Client: What surface does this nanobody cover on its target, phosphinothricin acetyltransferase from Dyadobacter?

Target: MNQENVTFRAMVPTDADDILDIINYYITHSTSYFSETLLDQGSISHLFNEQNVLPRYVALNGGEVVGFGYAYNFRPESTFSQTAKLTYWLKENYTRKGIGSELYNMLETELRVLKISSILVNISSENTASLNFHKAMGYNECGNFEKIGYKNGRYFDLVWLQKFLH

Starting nanobody: QVQLVESGGGLVQAGGSLRLSCAASGITSSILLMAWYRQDPGKQRALVARIFQDGSTDYDDSVKGRFTISRDNAKNTVHLQMNSLKPEDTAVYYCNAIFRKRAQAYWGQGTQVTVSS

Consultant: One face of a helix and the neighbouring strands. All structures and outcomes here are computed, not measured. Numbering is sequential along each chain, not by an antibody scheme.

Client: What is your verdict on leucine in place of the binder's Asn96?

Consultant: Very favourable; predicted binding rises sharply, and this mutant becomes the working design. Asparagine grazes target Thr109, whereas leucine grazes Val113. Elsewhere, binder Lys64 gains a salt bridge to target Glu50. A nonpolar neighbour may suit Val113, but so light a contact hardly explains the gain.

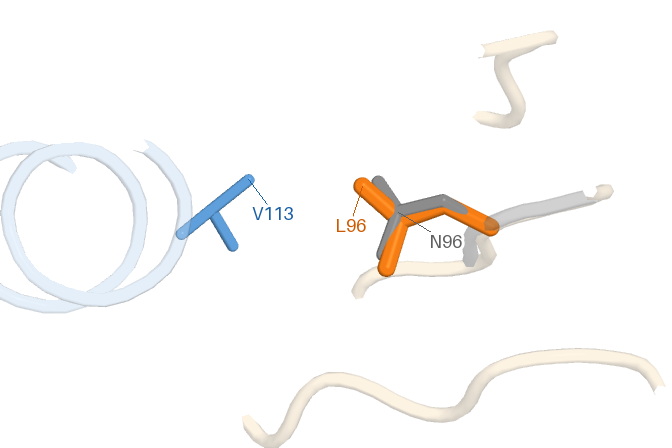
Leucine in place of Asn96 beside target Val113, with the old side chain gray, the new orange and the target blue. Each close-up shows one of several predicted models, with close polar atoms joined by dashes; some don't hold up in repeat predictions, and the text doesn't count them.

Client: Do threonine in place of Ser56, glutamate in place of Arg102 and valine in place of Ala103 leave binding intact?

Consultant: No, predicted binding is badly impaired. Threonine fits closer to target Arg9, but position 102 loses its light contacts, and 103 loses target Met106 and a backbone hydrogen bond to Thr109. The blame cannot be divided yet.

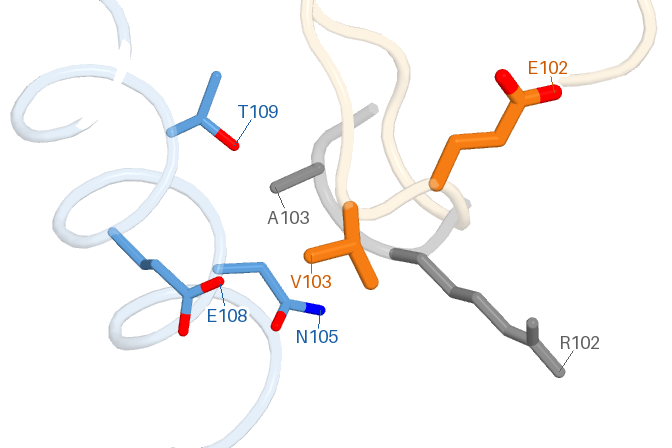
Valine in place of Ala103 and glutamate in place of Arg102, near target Asn105, Glu108 and Thr109.

Client: Say we put aspartate in place of Leu32, asparagine in place of Asp54, asparagine in place of Leu96 and tryptophan in place of Arg100. Gain, loss or no real change?

Consultant: A large predicted loss, with no reliable placement on the target. This undoes the Leu96 gain, puts charge where leucine meets target Met106, and removes the arginine's salt bridge to target Glu102. Any could contribute.

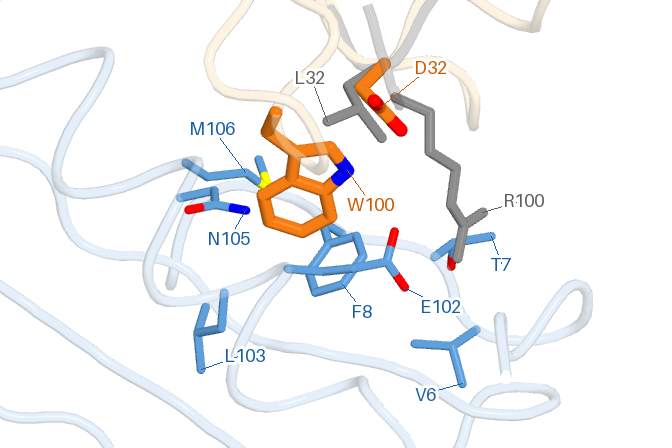
Tryptophan in place of Arg100 and aspartate in place of Leu32, overlaid near target Phe8, Glu102 and Met106.

Client: Valine in place of Ala103, alone, would impair recognition. True?

Consultant: True, modelled recognition falls. Alanine rests against target Asn105 and Met106, its backbone bonding to Thr109; valine only brushes Asn105. The branched side chain may fit poorly in this version of CDR3.

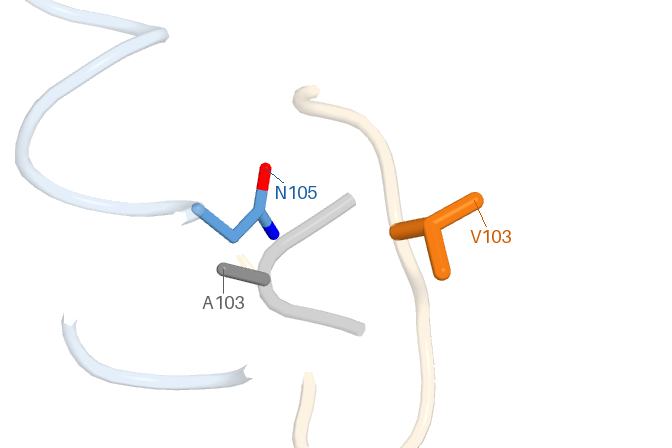
Valine in place of Ala103 beside target Asn105.

Client: How do you judge glutamate in place of Arg50, tyrosine in place of Phe52 and valine in place of Arg100?

Consultant: Very unfavourable; predicted binding collapses and the pose is uncertain. Both arginines pair with target glutamates, Glu110 and Glu102 respectively, and the new glutamate could repel the former. Tyrosine's effect on packing against target Arg9, Ala10 and Tyr57 cannot be separated out.

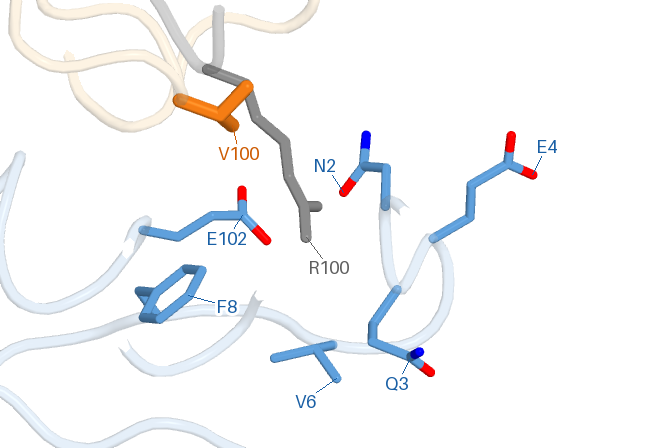
Valine in place of Arg100, overlaid near target Val6, Phe8 and Glu102.

Client: Does binding survive alanine in place of Leu32, glutamate in place of Arg102 and arginine in place of Gln104?

Consultant: Yes, and it is predicted to improve, so all three join the working design. Alanine keeps the contact with target Met106. Positions 102 and 104, previously making little or no contact, both form backbone hydrogen bonds to target Thr109. That suggests a better seated loop, though no single substitution earns the credit.

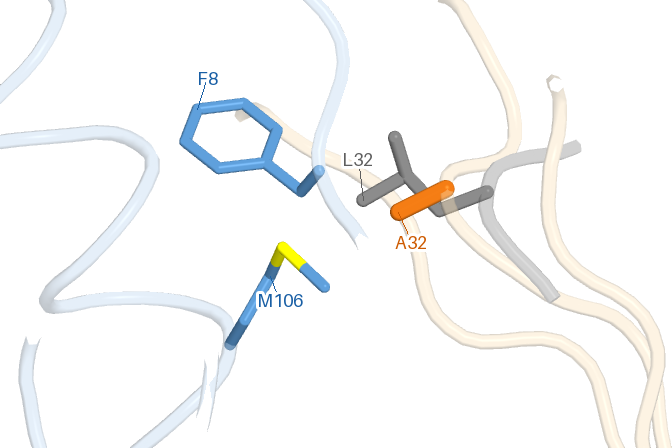
Alanine in place of Leu32 near target Phe8 and Met106.

Client: Suppose we put leucine in place of Phe52, lysine in place of Ser56, alanine in place of Asp58 and asparagine in place of Ala103. Gain or loss?

Consultant: A heavy predicted loss, without a convincing pose. Leucine may cover the target's strands less well than the ring, and lysine brings positive charge near target Arg9. Positions 58 and 103, previously touching target Ala10 and Glu108, could also matter.

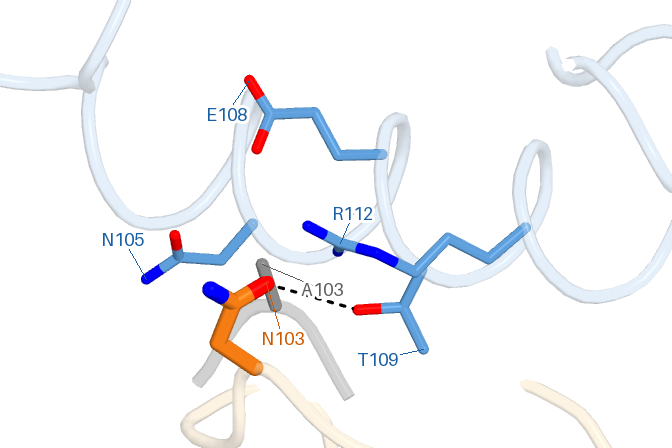
Asparagine in place of Ala103 near target Asn105, Glu108 and Thr109.

Client: Phenylalanine in place of Arg100 would hurt recognition. True?

Consultant: True, severely; the prediction finds no dependable pose. Arginine lies against target Phe8, pairs with Glu102 and hydrogen bonds to the Val6 backbone. Phenylalanine's ring can make neither polar interaction and may fit badly.

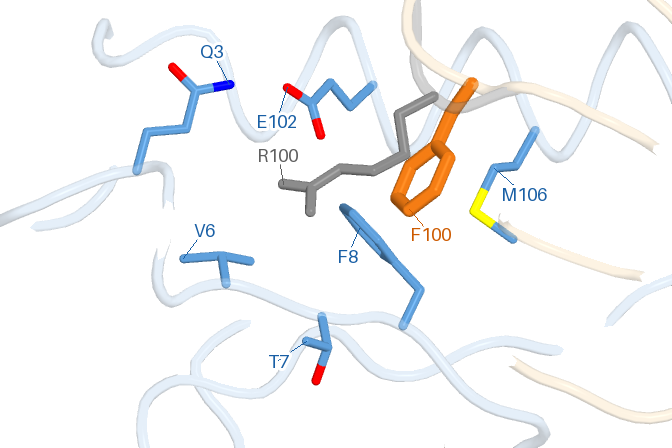
Phenylalanine in place of Arg100 near target Val6, Phe8 and Glu102.

Client: Your verdict on leucine in place of Ile31, leucine in place of Met34, threonine in place of Ser56 and valine in place of Ala103?

Consultant: Favourable; computed binding rises, and this mutant becomes the working design. Positions 31 and 34 make no lasting target contact before or after. Threonine firms up a light contact with target Arg9, while valine keeps alanine's contact with Glu108 and adds Asn105. Valine alone fares worse in the earlier design, so its effect may depend on its surroundings.

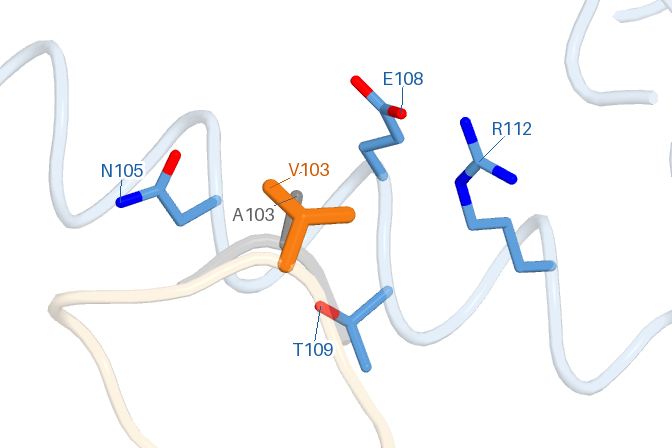
Valine in place of Ala103 near target Asn105, Glu108 and Thr109.

Client: Is binding preserved with tryptophan in place of Arg50, threonine in place of Ile98, tyrosine in place of Glu102 and asparagine in place of Val103?

Consultant: No, predicted binding drops steeply, leaving the pose unresolved. Tryptophan cannot keep the salt bridge to target Glu110, and two nonpolar side chains resting on the helix, at Thr109 and at Asn105 and Glu108, turn polar. Their separate costs are unknown.

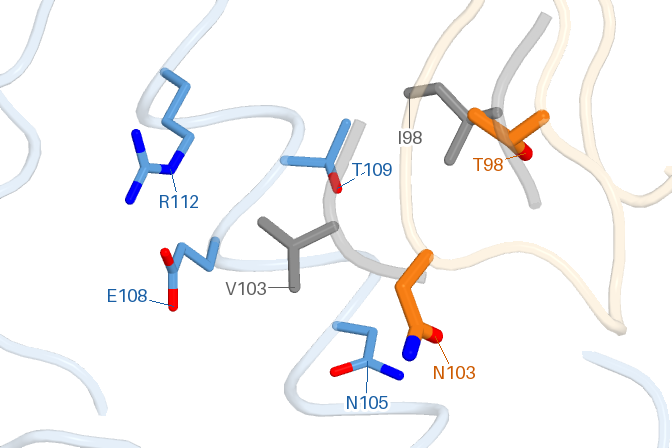
Asparagine in place of Val103 and threonine in place of Ile98, overlaid near target Asn105, Glu108 and Thr109.

Client: Say we engineer tyrosine in place of Arg100. Gain, loss or neither?

Consultant: A large modelled loss. Tyrosine still lies against target Phe8, Glu102 and Met106, but the salt bridge and the bond to Val6 disappear. Packing alone apparently does not suffice.

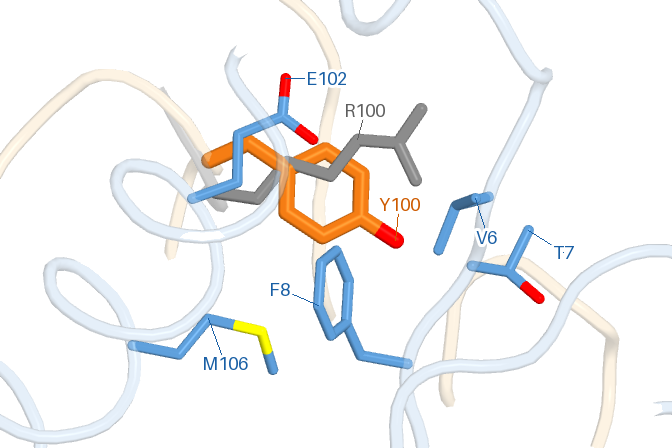
Tyrosine in place of Arg100 near target Phe8, Glu102 and Met106.

Client: Proline in place of Thr56 would impair recognition. True?

Consultant: Not true; predicted recognition stays steady. Both rest against target Arg9, suggesting the hydroxyl is dispensable. The working design keeps threonine.

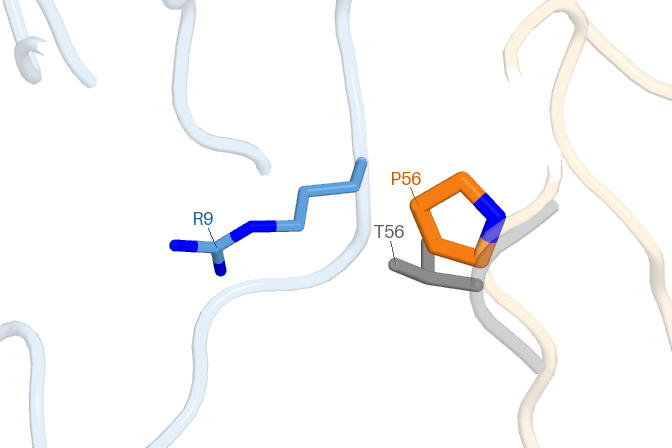
Proline in place of Thr56 beside target Arg9.

Client: How would you rate tyrosine in place of Asp58, glutamine in place of Arg100, alanine in place of Val103 and leucine in place of Ala105?

Consultant: Very unfavourable; expected binding plunges, with no trustworthy pose. The salt bridge to target Glu102 goes and position 103 shrinks against the helix. Larger side chains may also crowd light contacts with target Ala10, Thr109 and Val113.

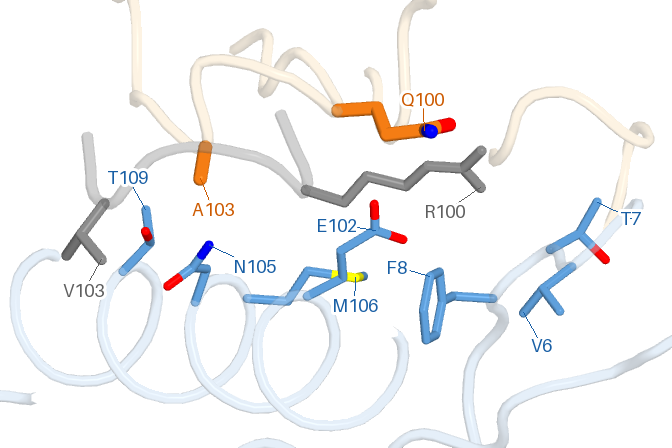
Glutamine in place of Arg100 and alanine in place of Val103, overlaid near target Glu102, Asn105 and Met106.

Client: Do isoleucine in place of Thr56, leucine in place of Asp58 and isoleucine in place of Arg104 leave binding intact?

Consultant: No, predicted binding suffers greatly, and no clear pose emerges. The old residues meet target Arg9, Ala10 and Thr109 respectively. Greasy replacements may suit these partly polar surroundings poorly, but the contacts identify no culprit.

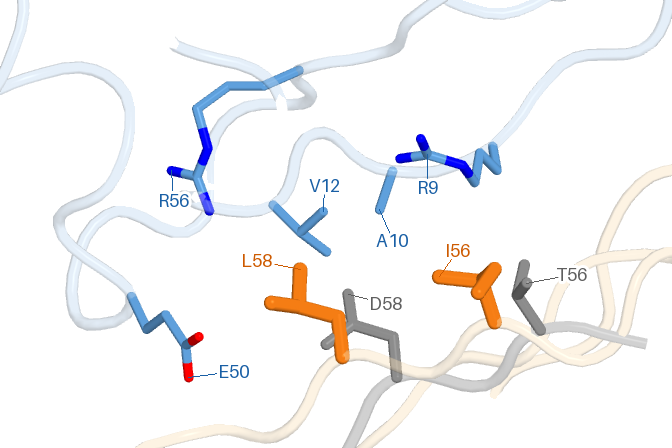
Isoleucine in place of Thr56 and leucine in place of Asp58, near target Arg9, Ala10 and Arg56.

Client: And serine in place of Arg100: gain, loss or no real change?

Consultant: No real change is predicted, and arginine stays. Serine gives up the salt bridge and the bond to target Val6, but hydrogen bonds to Glu102 and still touches Phe8 and Met106. Positive charge therefore seems optional; the rings may fail through their shape or by not bonding to that glutamate.

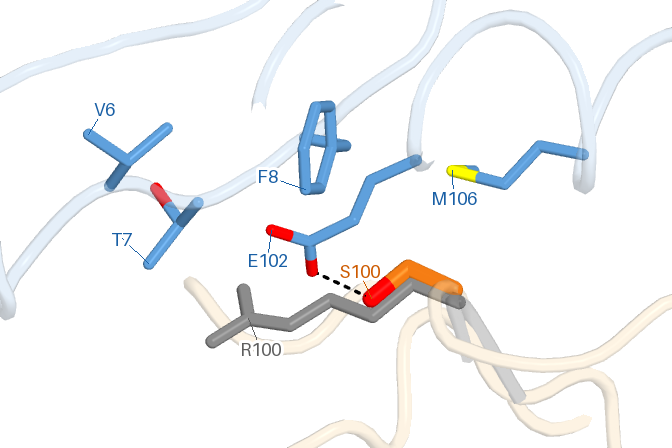
Serine in place of Arg100 near target Phe8, Glu102 and Met106.

Client: Isoleucine in place of Leu33, proline in place of Phe52 and glutamate in place of Asp58 would impair recognition. True?

Consultant: True, modelled recognition is greatly impaired. Isoleucine gains packing on target Tyr57 and Met106, and glutamate a salt bridge to target Arg56. But proline keeps only Arg9, losing the ring's contacts with Ala10 and Tyr57, a plausible but unisolated cause.

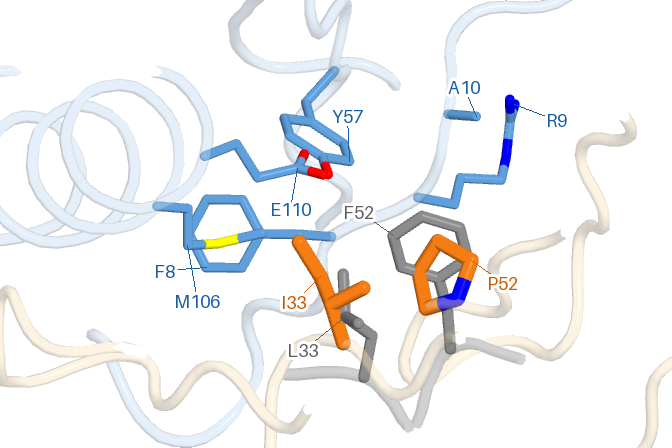
Proline in place of Phe52 and isoleucine in place of Leu33, near target Arg9, Ala10, Tyr57 and Met106.

Client: Which design comes out best?

Consultant: The one carrying Leu31, Ala32, Leu34, Thr56, Leu96, Glu102, Val103 and Arg104. Its predicted binding is far better than the starting nanobody's, with a confidently modelled interface.

Final nanobody: QVQLVESGGGLVQAGGSLRLSCAASGITSSLALLAWYRQDPGKQRALVARIFQDGTTDYDDSVKGRFTISRDNAKNTVHLQMNSLKPEDTAVYYCLAIFRKEVRAYWGQGTQVTVSS

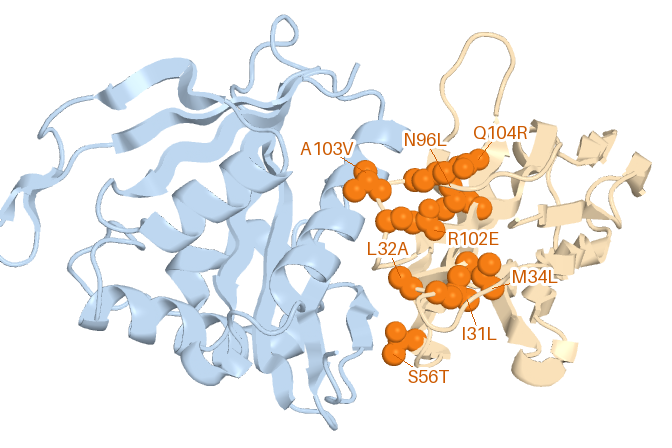
The final complex, with the target pale blue, the binder pale orange and side chains that differ from the start as orange spheres.

Client: So what does this target want from a binder?

Consultant: The predictions favour arginine or serine at binder position 100, bonding to target Glu102, and disfavour aromatic rings there. They prefer leucine to asparagine at 96, near target Val113, and accept threonine or proline at 56 against Arg9.

The remaining evidence comes from combined substitutions. It favours keeping binder Arg50 paired with target Glu110, Phe52 across the strands, Ala32 against Met106, and nonpolar Ile98 and Val103 on the helix, with the CDR3 backbone bonding to Asn105 and Thr109. Avoid trading these away for new contacts elsewhere, and judge position 103 together with its neighbours.